# Substitutions in a minibinder against Lonsdalea FlhE

A protein surface built from β-strands and loops sets greasy side chains among polar ones, and a binder must cover the former without leaving the latter short of hydrogen bonds. That was the problem posed by the flagellar protein FlhE from Lonsdalea for a 71-residue minibinder.

Target sequence: MKRFALMLLLAVGLPNAASANKHPVWEGANLLISQKGIAKRSALLHANGSFPKGAILTSVLWRYELLSRNSTGLHASLCIPGQCVRLNGQNGSTEMFAGLSAETPFYLVFHVPGKGALRQPMRVTKYQLIVNYTKK

Starting binder: MTENQLDAIEFLVLIARENPEKREYIRELRARAGDGVLMFYIFTGASETVDDADELIALFDEVERRLRASE

Co-folded model of the target and the binder:
């Protein structure tokens, strides 16, 4: 028995649908920053598993990569709903979220201040977290 | 060791090399592996939890081995 695919596949943007990264895992990793003053958000970053009851965050280590390594003017933040921490450089760690549930979802936010098109668009090609927690 | 765990090792090595003060922090994480310090990472929509103390210790031992090899 064949079912017609629902034509809700109208992509909200040709670049995303035509991205060279066709893997589901990689579709959110390729963030294009081409306009000043427009924030770009990563996919929601959270664990794919269960945690011990009452597991509490201690620290988060973070990294992101740029295709061209040009980061001039780039502002990056690590966020949860209602709270962001400014990121300095392309890797580091933070304890600013210590005490929250280990199940806390994160996202990254990138922007370049100002208005207008960037002369050289930036592309975030990879981003990662290591979230440390305690069972106690 | 999984691909995600190998990526985490490379990530921790990068952190320790670019931030020498973080080497003591990484050593502390290893010391607490049997104490319920667990680690996972997210690689763009994929995640993995490392909740076995022996696996965590092995992971941090490989980090330290790579850092010493670059002395």
């Amino acid at each position: 028995m064949k079912r017609f695919a629902l034509m809700l596949l109208l992509a909200v943007g040709l670049p995303n649908a035509a991205s060279a990264n066709k893997h589901p895992v990689w579709e959110g990793a390729n963030l294009l920053i081409s306009q000043k003053g427009i924030a770009k958000r990563s996919a929601l970053l959270h664990a794919n598993g269960s945690f011990p009851k009452g597991a509490i965050l201690t620290s988060v280590l973070w990294r992101y990569e740029l295709l061209s390594r040009n980061s001039t003017g780039l502002h990056a933040s690590l966020c949860i709903p209602g709270q962001c921490v400014r990121l300095n450089g392309q890797n580091g760690s933070t304890e600013m979220f210590a005490g929250l549930s280990a199940e806390t979802p994160f996202y990254l936010v990138f922007h370049v201040p100002g208005k207008g098109a960037l002369r050289q668009p930036m592309r975030v090609t990879k981003y990662q977290l290591i979230v440390n927690y305690t069972k106690k | 060791m999984t691909e995600n765990q190998l990526d985490a090792i490379e990530f921790l090595v990068l952190i320790a090399r670019e931030n020498p003060e973080k080497r003591e922090y990484i050593r502390e994480l290893r010391a607490r592996a049997g104490d319920g310090v667990l680690m996972f990472y997210i690689f763009t929509g994929a995640s993995e939890t490392v909740d076995d103390a022996d696996e965590l210790i092995a992971l941090f031992d490989e980090v330290e081995r790579r850092l010493r090899a670059s002395e």

All structures and binding outcomes here were computed rather than measured. In the starting model, the binder's first helix laid Phe11 across target Leu61, Trp62, Arg63, Gln128, Leu129 and Ile130. Each round made one substitution in the reference, the best design up to that point.

## Round 1: E18G

Binder Glu18, on the first helix, hydrogen-bonded to target Asn91. With glycine there, the design ranked worse. It had no reliably modelled pose, but glycine cannot make that side-chain bond and may also have loosened the helix.

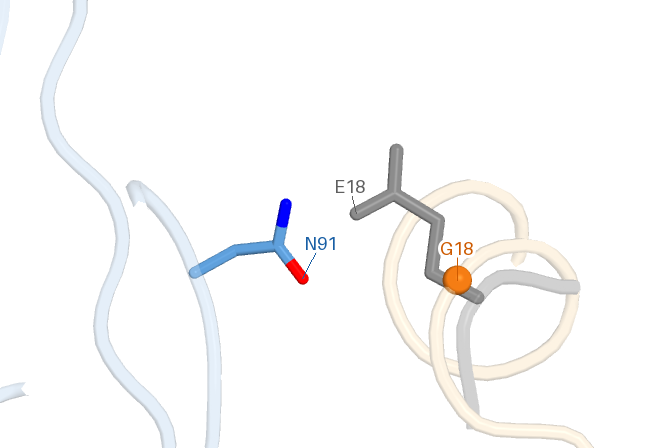
E18G beside target Asn91, with the old side chain in gray, the new in orange and target residues in blue. Dashes in these pictures mark polar contacts in a single prediction; the description keeps to bonds found in a majority of the models.

## Round 2: Y25E

On the second helix, binder Tyr25 hydrogen-bonded to target Ser59 and Asn132. Glutamate ranked about the same and was not kept. It lost those bonds and sat near the like charge of target Glu95, so the contacts did not explain the tolerance.

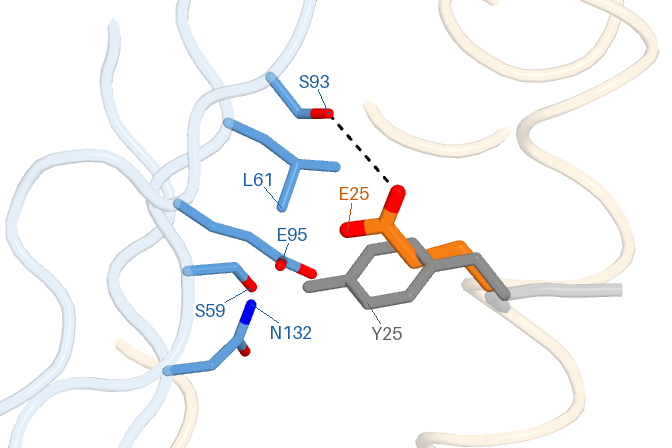
Y25E with target Ser59, Glu95 and Asn132.

## Round 3: V37M

Val37, in a binder loop, grazed target Tyr133. Methionine was expected to reduce affinity sharply. The binder could not be placed with confidence, leaving crowding by the longer chain only a guess.

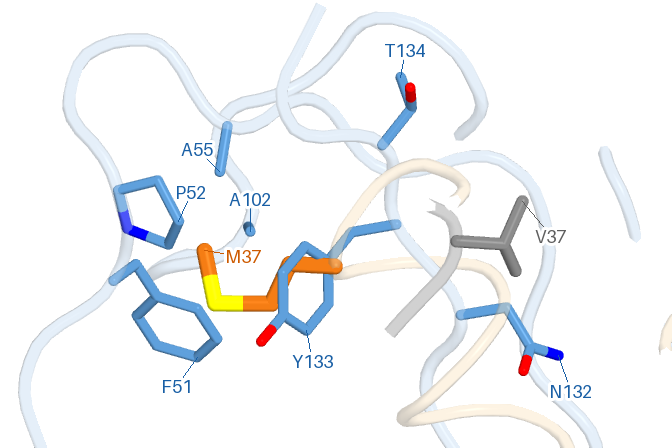
V37M overlaid on the earlier pose, near target Phe51 and Tyr133.

## Round 4: D35P

Asp35, in the binder's second helix, had no consistent target contact. The proline variant ranked far worse and gave no dependable complex. Proline lacks an amide hydrogen and restricts the backbone, so it may have disturbed the binder's own fold.

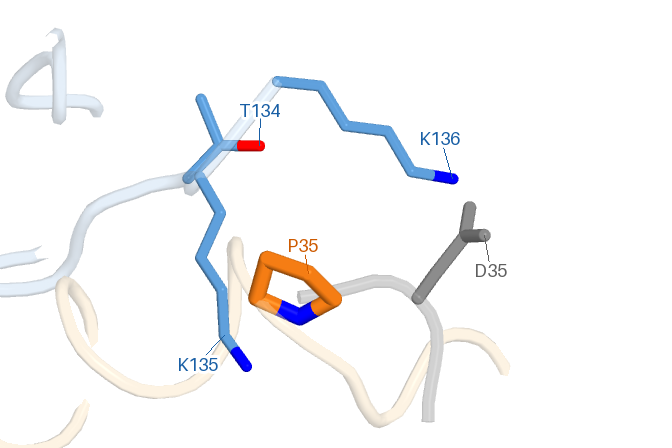
D35P overlaid on the earlier pose, near target Thr134, Lys135 and Lys136.

## Round 5: G45T

Binder Gly45 lay in a loop, just reaching target Val25. Threonine ranked far worse, with its binding geometry unresolved. The loop perhaps needed a conformation that glycine adopts easily and a β-branched residue resists.

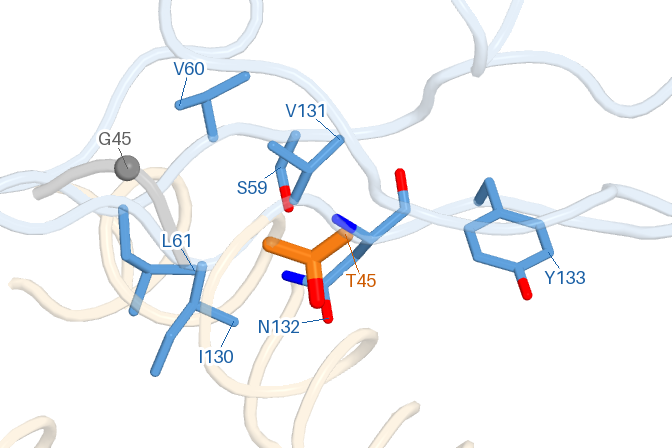
G45T overlaid on the earlier pose, with target Leu61, Ile130 and Asn132.

## Round 6: F43Y

Phe43, on the binder's first strand, lightly touched target Tyr127 and Gln128. Adding the tyrosine hydroxyl was expected to reduce affinity greatly. No trustworthy pose emerged to explain so large an effect.

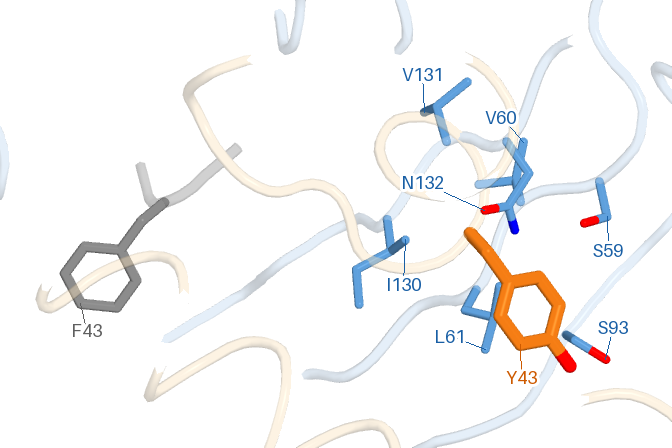
F43Y overlaid on the earlier pose, with target Ser59, Leu61 and Ile130.

## Round 7: F40I

On the same strand, binder Phe40 made glancing contact with target Ile130, Val131 and Tyr133. Isoleucine ranked better, and this variant became the reference. Its contacts were just as light, so the gain may have come from the preference of β-branched residues for strands.

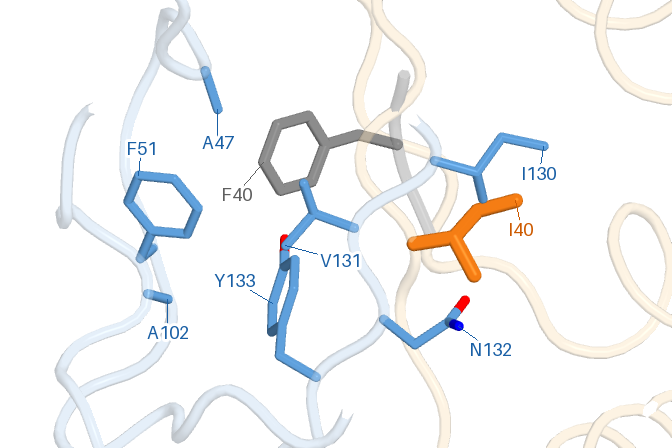
F40I among target Ile130, Val131 and Tyr133.

## Round 8: T44P

The binder's loop residue Thr44 brushed target Trp26. Proline was expected to enhance affinity and was carried forward. Its ring nestled against target Val25, Ala29, Leu45 and Tyr127, while binder Leu38 gained contact with target Lys135. Proline probably both stiffened the loop and suited this largely nonpolar patch.

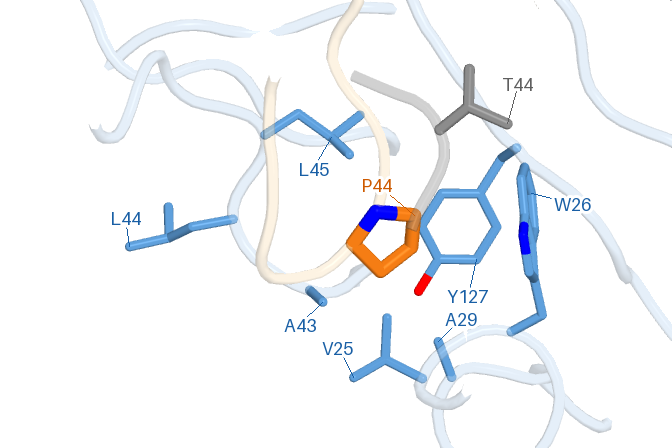
T44P with target Val25, Ala29, Leu45 and Tyr127, the old binder overlaid on the new pose.

## Round 9: D7L

Asp7, on the binder's first helix, rested against target His23. The leucine variant ranked better and took over as reference. Leu7 only grazed target Trp26, and binder Pro44 lost contact with target Val25, so added packing was an unlikely cause. Leucine's greater helix propensity, or removal of the charge, may have helped.

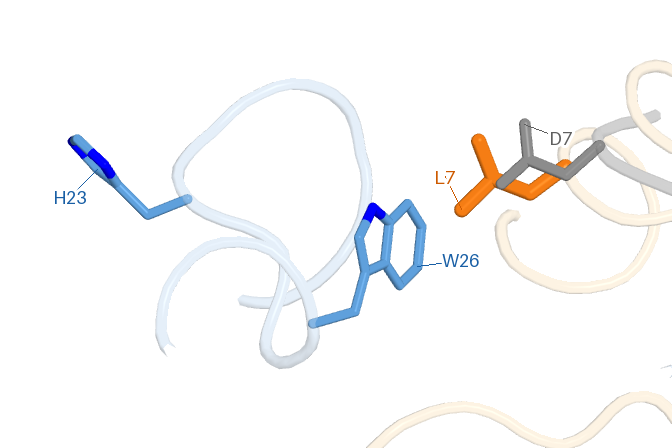
D7L beside target His23 and Trp26.

## Round 10: S47L

On the second strand, binder Ser47 touched target Ala47 and hydrogen-bonded to the backbone of target Asn48. Leucine ranked far worse. It still met the alanine but lost the bond, and binder Tyr41 exchanged its bond to target Gln128 for packing against Ile130. The small hydroxyl seemed to help seat the binder.

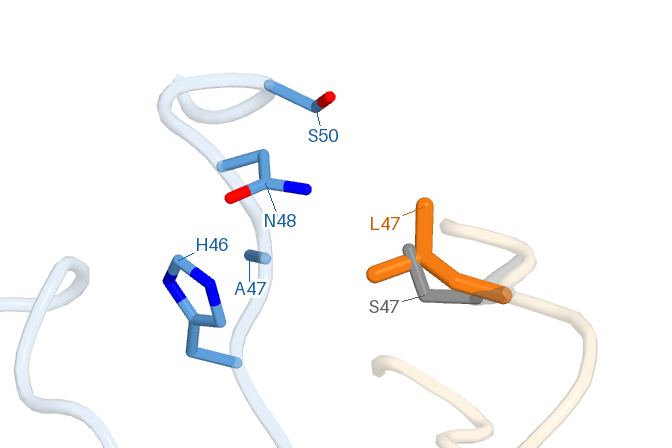
S47L with target Ala47 and Asn48.

## Round 11: Y41W

Binder Tyr41, on the first strand, lay against target Gln128 and hydrogen-bonded to it. Tryptophan was expected to reduce affinity. The indole met target Ile130 instead, and binder Pro44 parted from target Leu45. New contacts, from binder Phe43 to target Gln128 and between the backbones of binder Gly45 and target Val25, apparently did not compensate.

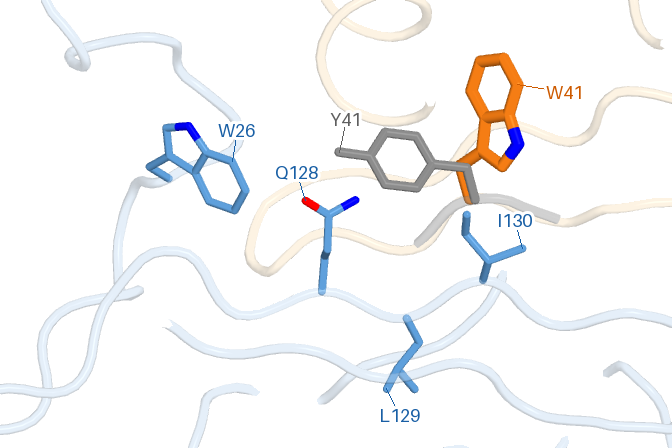
Y41W with target Gln128 and Ile130.

## Round 12: A46I

Ala46, on the binder's second strand, skimmed target Asn48. With isoleucine, the design ranked worse. The larger side chain reached target Val25 and binder Phe43 met target Gln128, but binder Tyr41 and Pro44 lost target Gln128 and Leu45, respectively. Extra bulk probably displaced more useful interactions.

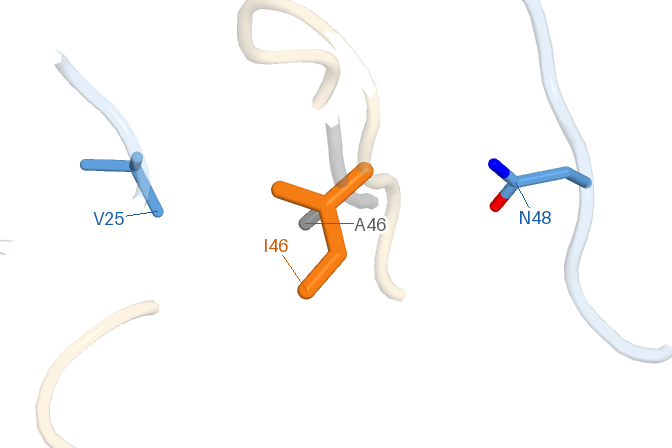
A46I with target Val25 and Asn48.

## Round 13: P44Y

Binder Pro44 now sat against target Trp26, Ala29, Leu45 and Tyr127. Tyrosine was expected to reduce affinity substantially. It lay against target Gln128 instead, while binder Leu38 and Ile40 lost packing with target Lys135 and Tyr133, respectively. The patch appeared to favor a compact, rigid ring.

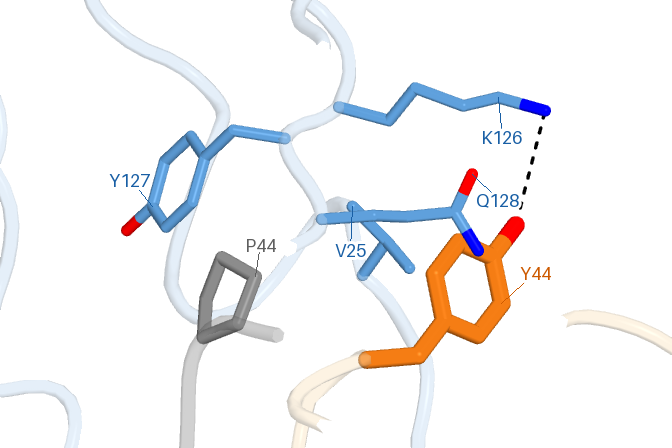
P44Y with target Tyr127 and Gln128, the old binder overlaid on the new pose.

## Round 14: F43R

In the current reference, binder Phe43 leaned on target Val25 and Trp26. Arginine ranked better and was retained. It touched the same residues, so the contacts gave no clear explanation. Its flexible chain may have preserved the packing while leaving a charged tip in water.

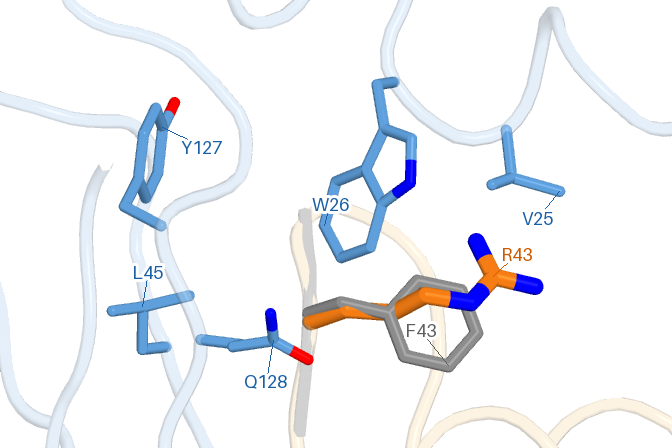
F43R beside target Val25 and Trp26.

## Round 15: T49A

Thr49, on the binder's second strand, packed against target Phe51 and Tyr133. Alanine left predicted affinity about unchanged, and threonine stayed. Both contacts became slight, but binder Ile40 gained packing with target Phe51, possibly offsetting the loss.

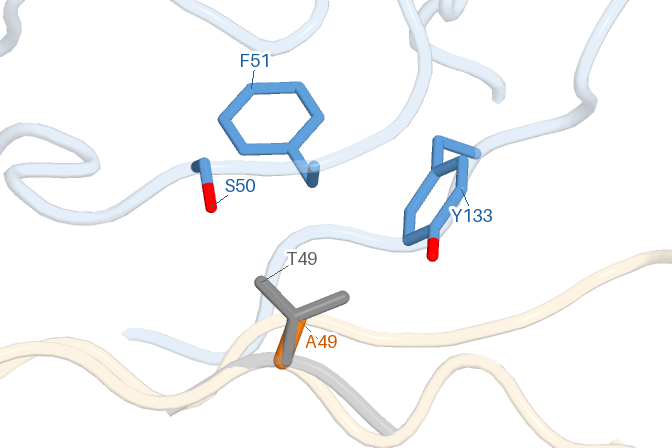
T49A with target Phe51 and Tyr133.

## Round 16: R43P

Binder Arg43 lay against target Val25 and Trp26. Proline here ranked far worse. It touched target Val25 and Ala29, and binder Leu7 packed against target Trp26. However, binder Leu38 lost its backbone bond to target Asn132, and binder Pro44 and Ser47 lost target Leu45 and Ala47, respectively. Proline likely distorted the strand and shifted its neighbors.

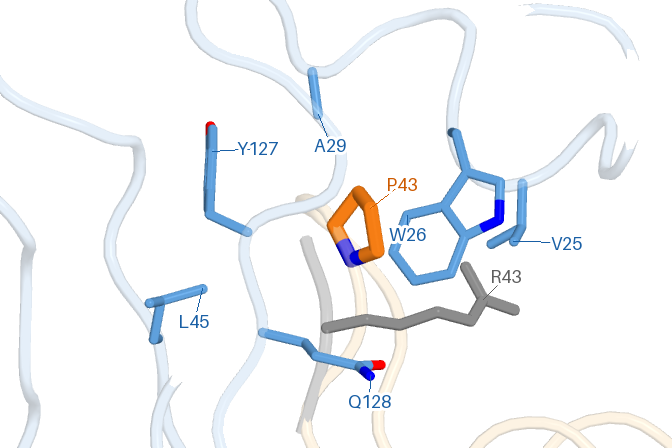
R43P with target Val25, Trp26 and Ala29.

## Round 17: L38P

On the first strand, binder Leu38 used its backbone to hydrogen-bond with target Asn132 and the main chain of Tyr133, and packed against target Tyr133 and Lys135. Proline was expected to reduce affinity. Only the Tyr133 packing survived, consistent with proline's missing amide hydrogen and poor fit to strand pairing.

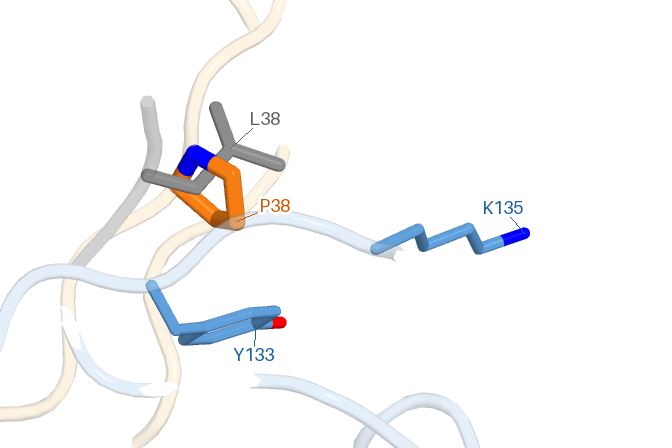
L38P with target Tyr133 and Lys135.

## The resulting design

The best design carried D7L, F40I, F43R and T44P. It ranked far better than the start, and its interface was predicted with confidence.

Final binder: MTENQLLAIEFLVLIARENPEKREYIRELRARAGDGVLMIYIRPGASETVDDADELIALFDEVERRLRASE

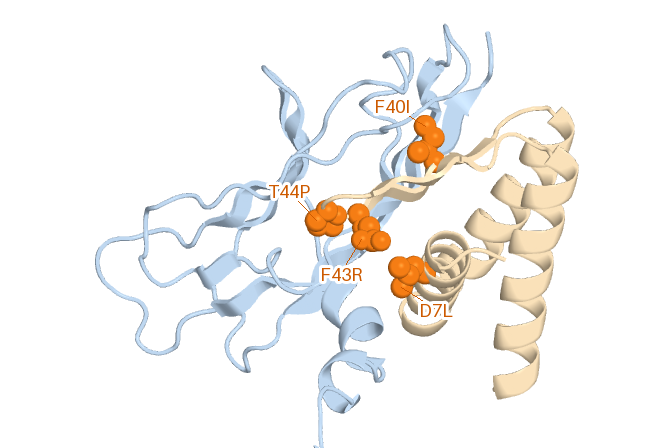
The final complex, with the target in pale blue, the binder in pale orange and side chains that differ from the start as orange spheres.

## What the predictions favored

The predictions favored a binder that paired a strand with FlhE, joining the backbones of binder Leu38, Ile40 and Ile42 to those of target Tyr133, Val131 and Leu129. Alongside, binder Phe11, Leu12, Ile15 and Leu29 gave hydrophobic cover to the surface around target Leu61 and Ile130, while binder Glu18 formed a salt bridge with target Arg63 and a hydrogen bond with Asn91.

On the binder, the preferred side chains were leucine at 7, β-branched isoleucine at 40, arginine at 43 and compact proline at 44. Tyr41 and Ser47 supplied hydrogen bonds to target Gln128 and Asn48, whereas binder positions 25 and 49 tolerated the replacements tried. The models disfavored glycine at 18, larger residues at 37, 41 and 45 to 47, and tyrosine at 43 or 44. Proline suited the loop at 44, but was best avoided in the helix at 35 and in the pairing strand at 38 and 43.